Interviewer: The target is a DUF4325 domain-containing protein from Betaproteobacteria, possibly just one domain of it: MTTVMLAERAVGGRLLGSRPSAHAIRDLIEATLQAGDQVVLDFAGTDVTQSFIDELVGVLVLERGEDVLQSLVFRNCSPDTQTILHFVVSDRLDQLSQSRPVH

The starting design is an 88-residue minibinder: ALEQVRGLKERLLRVRANSAGLTIPEISAELVDILDRLAKVLGVKGERTEKMAEDVENIPGNVTKQTYLNVLNWILMYVESVERALAA

Computed backbone of the complex, before any changes:
Amino acid sequence: MTTVMLAERAVGGRLLGSRPSAHAIRDLIEATLQAGDQVVLDFAGTDVTQSFIDELVGVLVLERGEDVLQSLVFRNCSPDTQTILHFVVSDRLDQLSQSRPVH
Amino acid sequence: ALEQVRGLKERLLRVRANSAGLTIPEISAELVDILDRLAKVLGVKGERTEKMAEDVENIPGNVTKQTYLNVLNWILMYVESVERALAA
């Protein structure tokens, strides 16, 4: 189990607001999952935008399917962060179920 | 249907532009009404849109106005995708 302290990645303060910064963290998540490990995302002390959350988690859901959520642990989410996570993840799951090819 | 979606997009943009003068309940009510109307425009394809409206109604009372604006920006991106699909 690998813990990513997101506050350490919030350049110049608390804000996690950009897709490029989310992409760099997503690369770390993907490498950890490839090694067969779970990832803890710790949001303590951070503020997030919808675009950051989509690039970090929404893209993972679309590319890997909903099962990726079983390998992610969301820790220390403020009510604001929980709300944004819910909207982004719920919506990307709905999108996935409507457009996923049947195997 | 395209004209109705474009009208709803313009409503969203106006809510965002006027947000400094709106209360959280006023912003929430506008978002829910816009989504309800969009769901009616989409008909049988409106289930995802109805779910978004329910999610806005269920936002906890202790979130900030900035979070409502982040949710608005998500909804705007969704409405723009609907607009593109109808215009194709």

How does it sit on the target?

Designer: It uses helices 3 and 4 and the loop between them. The binder's V56 and V71 lie against target F87, while W74 reaches across target Q50, D54, V88, D91 and R92. At one end, binder R48 and K51 form salt bridges with target D91 and D94. At the other, binder T64 and T67 hydrogen-bond to target D80. All structures and effects here come from computation, not experiment.

Interviewer: Each step changes the parent sequence, meaning the best design so far. What does V71F in helix 4 do?

Designer: Predicted affinity falls sharply. The valine rests against target F87, and with phenylalanine there is no reliable model of the complex. A second large ring probably crowds a space that valine already fills.

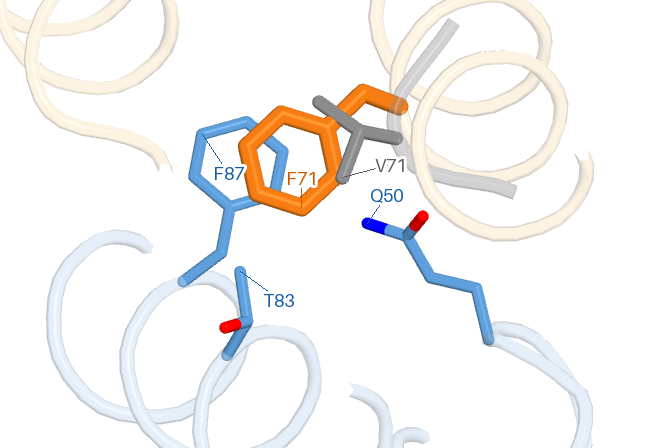
V71F beside target Q50, T83 and F87, with the old side chain gray, the new one orange and target residues blue. Throughout, dashed lines are the polar contacts of just the one model drawn; some don't hold up in repeat predictions, and the text doesn't count them.

Interviewer: And N70F, one position earlier?

Designer: It is a far poorer predicted binder. Asparagine touches target I84, and phenylalanine adds T49 and Q50. Elsewhere, binder W74 loses target R92, and R48 replaces K51 as the partner of target D94. The bulky ring may shift the fit despite touching more residues.

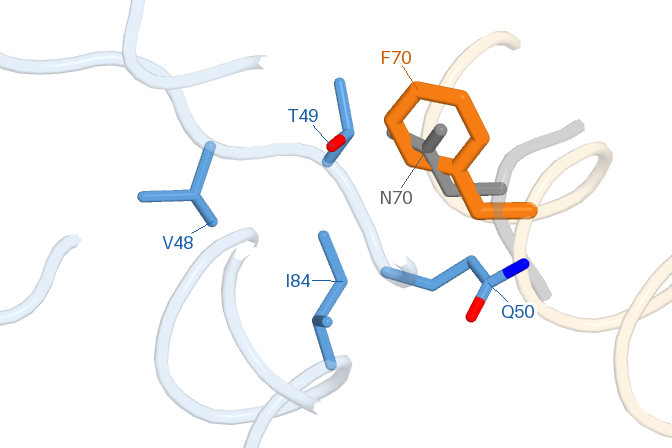
N70F with target V48, T49, Q50 and I84.

Interviewer: What about K51N in helix 3?

Designer: That is predicted to diminish binding greatly. Lysine lies along target D94 and pairs with its charge. Asparagine is shorter and neutral, so it cannot do the same, and the variant finds no convincing placement.

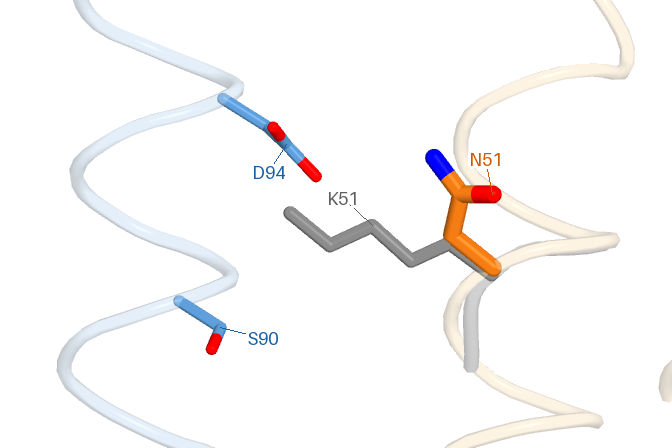
K51N overlaid on the parent pose, with target S90 and D94.

Interviewer: How does A20K/A53G/V82A fare?

Designer: Predicted affinity is about the same, and the parent sequence stays. These positions, in binder helices 1, 3 and 4, make no lasting target contact before or after. Binder K51 loses its salt bridge to target D94, so that bridge alone seems not to explain the previous result.

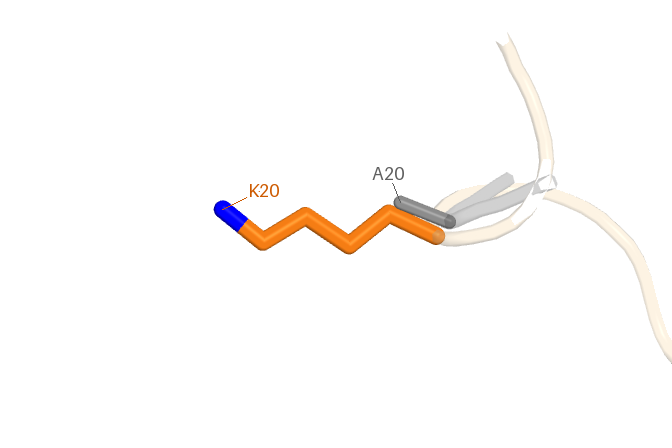
A20K, with no target residue close enough to draw.

Interviewer: What happens with D55P in helix 3?

Designer: Predicted affinity drops steeply. Aspartate hydrogen-bonds to target H86 and leans on both H86 and F87, whereas the proline variant cannot be placed reliably. Proline lacks a backbone NH and probably distorts this contact helix.

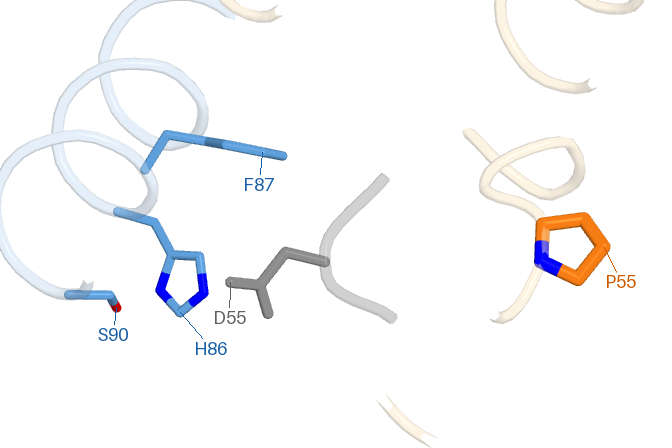
D55P overlaid on the parent pose, with target H86, F87 and S90.

Interviewer: And the combination D55K/T67I/V71G?

Designer: This is a much poorer predicted binder, with no dependable bound structure. Isoleucine lacks the hydroxyl that binder T67 offers target D80, glycine removes the side chain against target F87, and lysine reverses the charge beside target H86. Any of them could contribute.

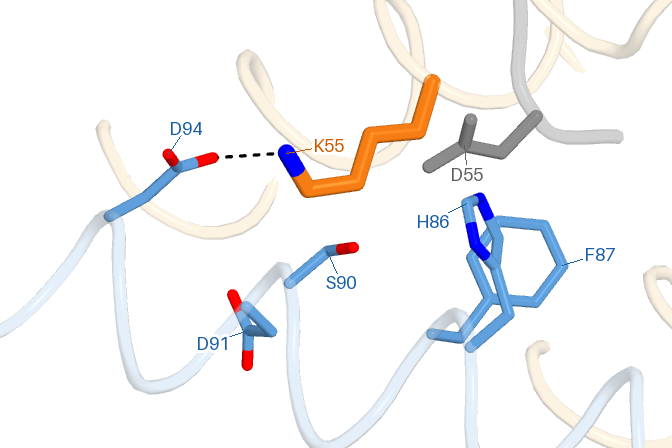
D55K with target H86, F87, S90, D91 and D94.

Interviewer: What does K51R do?

Designer: Predicted affinity hardly moves, so lysine stays. Arginine keeps the salt bridge with target D94, though with less packing. Either long, positive side chain appears to suit this spot.

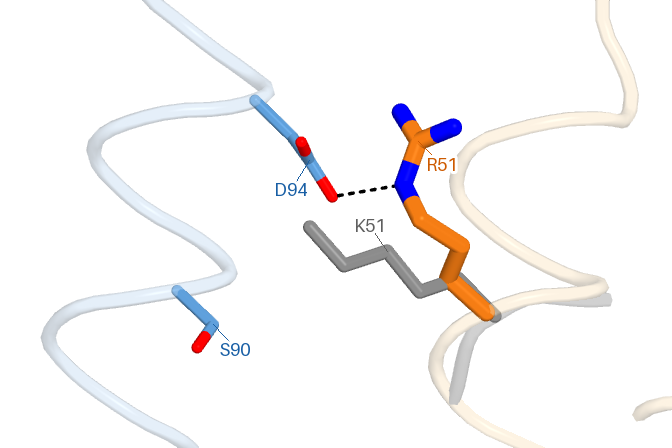
K51R with target S90 and D94.

Interviewer: How about R48Y/K51Q/D55N, all in helix 3?

Designer: Together they are predicted to diminish binding severely, and no trustworthy complex emerges. All three become neutral, which removes the positive partners of target D91 and D94 and alters the group facing target H86. Losing both salt bridges is a plausible cause, though no mutation is isolated.

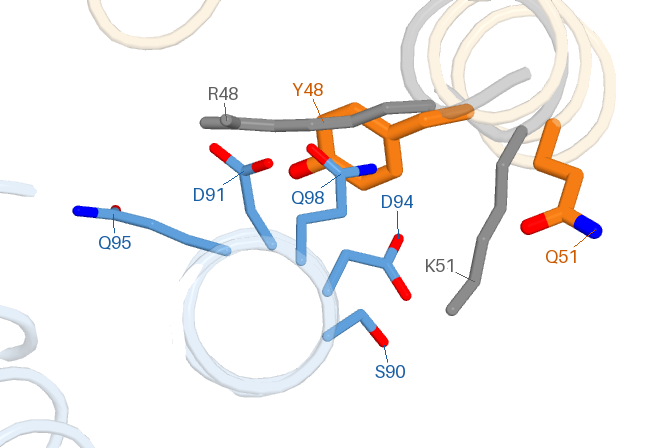
R48Y and K51Q overlaid on the parent pose, with target S90, D91, D94, Q95 and Q98.

Interviewer: What comes of N70T?

Designer: Predicted affinity falls a long way. Threonine touches target Q50 instead of I84. Binder T67 also loses target I84 and V56 loses target F87, while W74 picks up both. Target D94 again switches from binder K51 to R48. Threonine's branching near the backbone may unsettle how helix 4 sits.

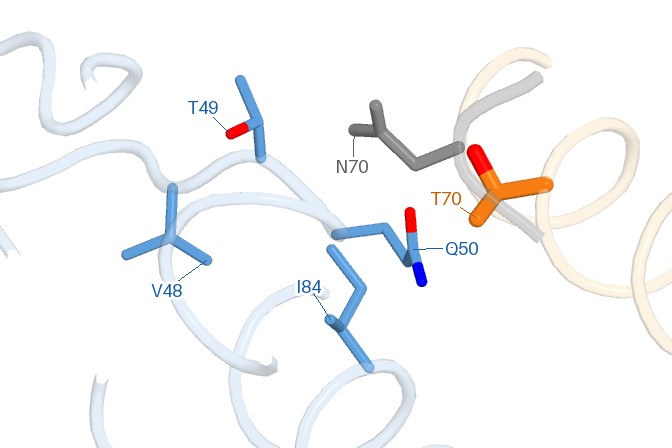
N70T with target V48, T49, Q50 and I84.

Interviewer: And T67E, in the same helix?

Designer: It makes a far poorer predicted binder, without a credible docked arrangement. Threonine hydrogen-bonds to target D80 and nestles against T83 and I84. Glutamate would bring a longer, negative side chain up to that aspartate, which probably repels it.

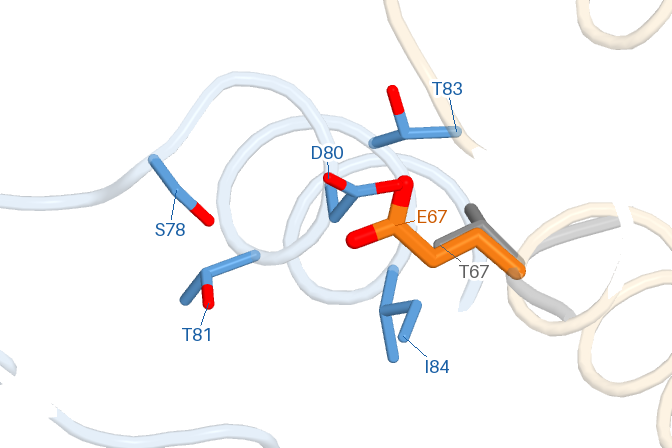
T67E overlaid on the parent pose, with target S78, D80, T81, T83 and I84.

Interviewer: What does W74Y do in helix 4?

Designer: Predicted affinity rises, and this becomes the parent sequence. Like tryptophan, tyrosine lies against target Q50, D54, V88 and D91 and hydrogen-bonds to D91. It also reaches target F87 and trades packing on R92 for a hydrogen bond. The smaller ring with its hydroxyl seems to suit this partly greasy, partly charged patch.

Helix 3 adjusts too. Binder M52 gains target F87, R48 gains target Q95, and D55 moves from target H86 to S90, although K51 loses its salt bridge.

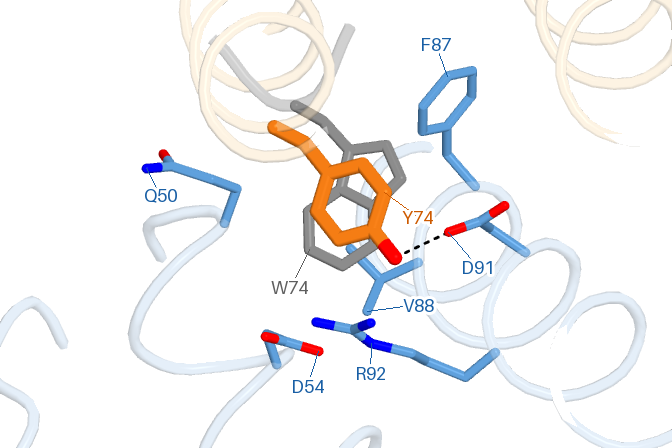
W74Y with target Q50, D54, F87, V88, D91 and R92.

Interviewer: On that background, what about G21K/D55R/Y68H?

Designer: The set is predicted to boost binding, and all three join the parent sequence. Arginine gives up aspartate's hydrogen bond to target S90, but lies along F87 and S90 and forms a salt bridge with D94. Binder K51 regains its bridge to that same aspartate.

Binder positions 21 and 68, in helices 1 and 4, have no persistent target contact either way. Putting a positive charge near an acidic patch is an appealing explanation, but arginine's share cannot be separated, and the earlier combination containing D55K fares badly.

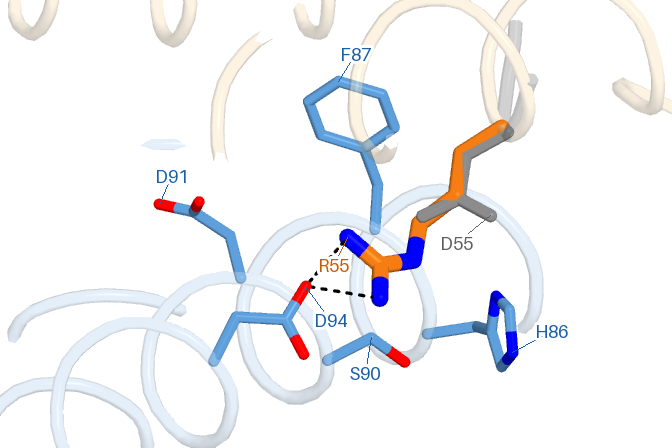
D55R with target H86, F87, S90, D91 and D94.

Interviewer: How does R55H/T64Y/I75F turn out?

Designer: Predicted affinity plunges, and the binder has no well-defined position. Histidine lacks arginine's reach and steady charge for target D94. Tyrosine replaces a small loop residue bonded to target D80, and phenylalanine enlarges helix 4's I75, which touches target F87. Crowding and lost charge may both matter.

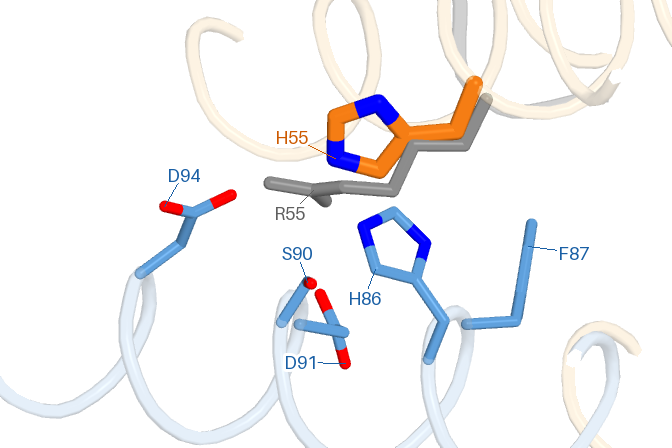
R55H overlaid on the parent pose, with target H86, F87, S90, D91 and D94.

Interviewer: And E47A/R48E/N70H?

Designer: Predicted affinity is essentially unchanged, so these are not kept. Binder E47, in helix 3, only grazes target Q98, and alanine loses that. Histidine at 70 still touches target T49 and I84, without the hydrogen bond that asparagine now makes to the backbone of target Q50.

Glutamate at 48 loses target Q95 and turns the salt bridge with D91 into a pairing of like charges. Moving arginine's charge away from target R92 might compensate, but the contacts don't really explain the tolerance.

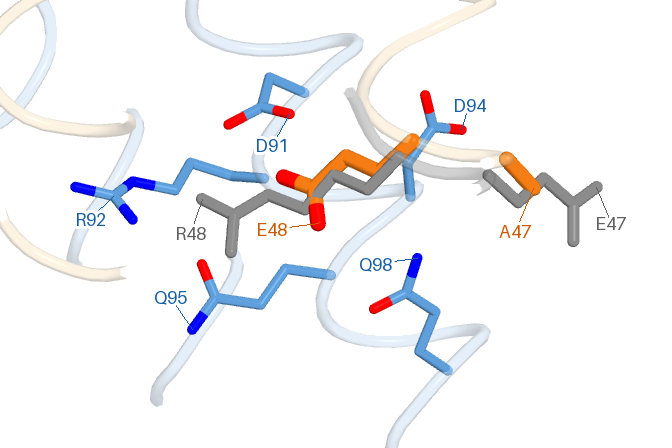
R48E and E47A with target D91, R92, D94, Q95 and Q98.

Interviewer: What is the effect of R48K/V63I/Y74V?

Designer: It is predicted to diminish binding heavily. Lysine keeps the bridge to target D91, and isoleucine in the loop keeps target P79 and D80. Valine, however, loses tyrosine's hydrogen bonds to target D91 and R92 and its packing on D54 and V88. Binder M52 loses target F87 and D91, and K51 loses its bridge. The missing ring is the likeliest cause, though it is not tested alone.

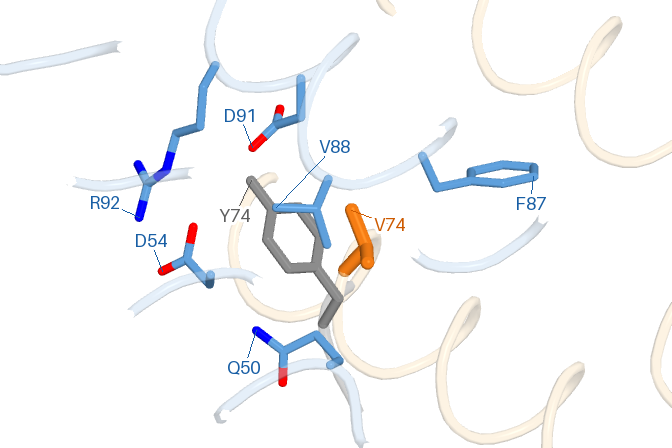
Y74V with target Q50, D54, F87, V88, D91 and R92.

Interviewer: What about G7R/I24M/T64I?

Designer: Predicted affinity holds level, and the parent sequence stands. Binder positions 7 and 24, in helices 1 and 2, have no regular target contact. Isoleucine at 64 loses the side-chain hydrogen bond to target D80 but keeps the backbone one, suggesting that the hydroxyl is dispensable here.

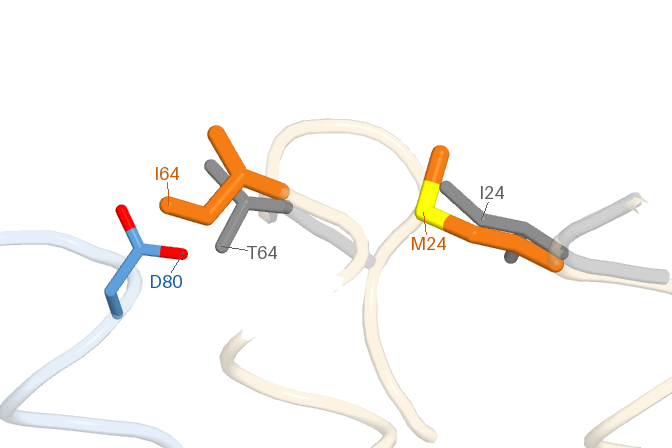
T64I and I24M with target D80.

Interviewer: And R48H/N73D/M77L?

Designer: The result is a much poorer predicted binder. Histidine hydrogen-bonds to target D91 in place of arginine's salt bridge. In helix 4, aspartate still touches target Q50, and leucine, like methionine, just brushes target R19, D54 and R92. Binder Y74 loses target D54, and K51 loses its bridge. The earlier tolerance of R48E argues against blaming position 48's charge alone, and the contacts leave the cause open.

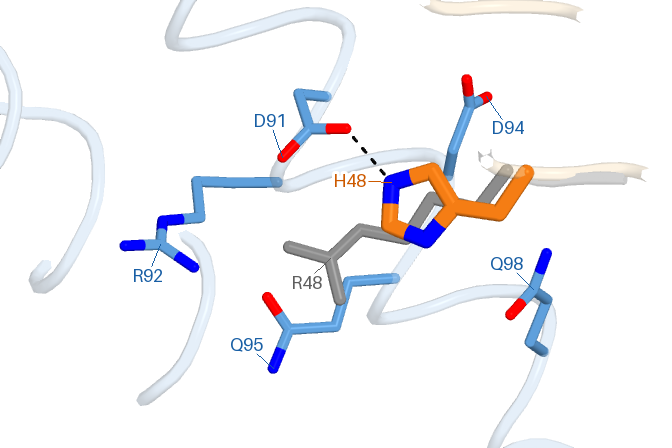
R48H with target D91, R92, D94, Q95 and Q98.

Interviewer: Which design comes out best overall?

Designer: The one carrying G21K/D55R/Y68H/W74Y, a far better predicted binder than the start, with a confidently modelled interface: ALEQVRGLKERLLRVRANSAKLTIPEISAELVDILDRLAKVLGVKGERTEKMAERVENIPGNVTKQTHLNVLNYILMYVESVERALAA

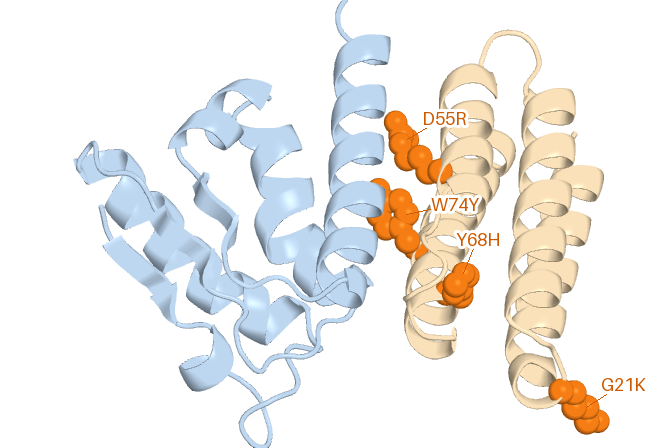
The whole final complex, with the target pale blue, the binder pale orange and the side chains that differ from the start as orange spheres.

Interviewer: So what does this target want from a binder?

Designer: The predictions favor aliphatic side chains around target F87, supplied by binder M52, V56, V71 and I75, with tyrosine at 74 to pack alongside and hydrogen-bond to target D91 and R92. They favor long, positive residues at binder 51 and 55, facing target D94. Arginine at 48 pairs with target D91, but appears less essential. Near target D80, they favor threonine at binder 67 and a backbone hydrogen bond from 64. Binder 70 suits asparagine, and possibly histidine.

They disfavor phenylalanine at binder 71, phenylalanine or threonine at 70, asparagine at 51, proline at 55 and a negative charge at 67. Combinations that remove the ring at 74 or neutralize helix 3's charges also look best avoided.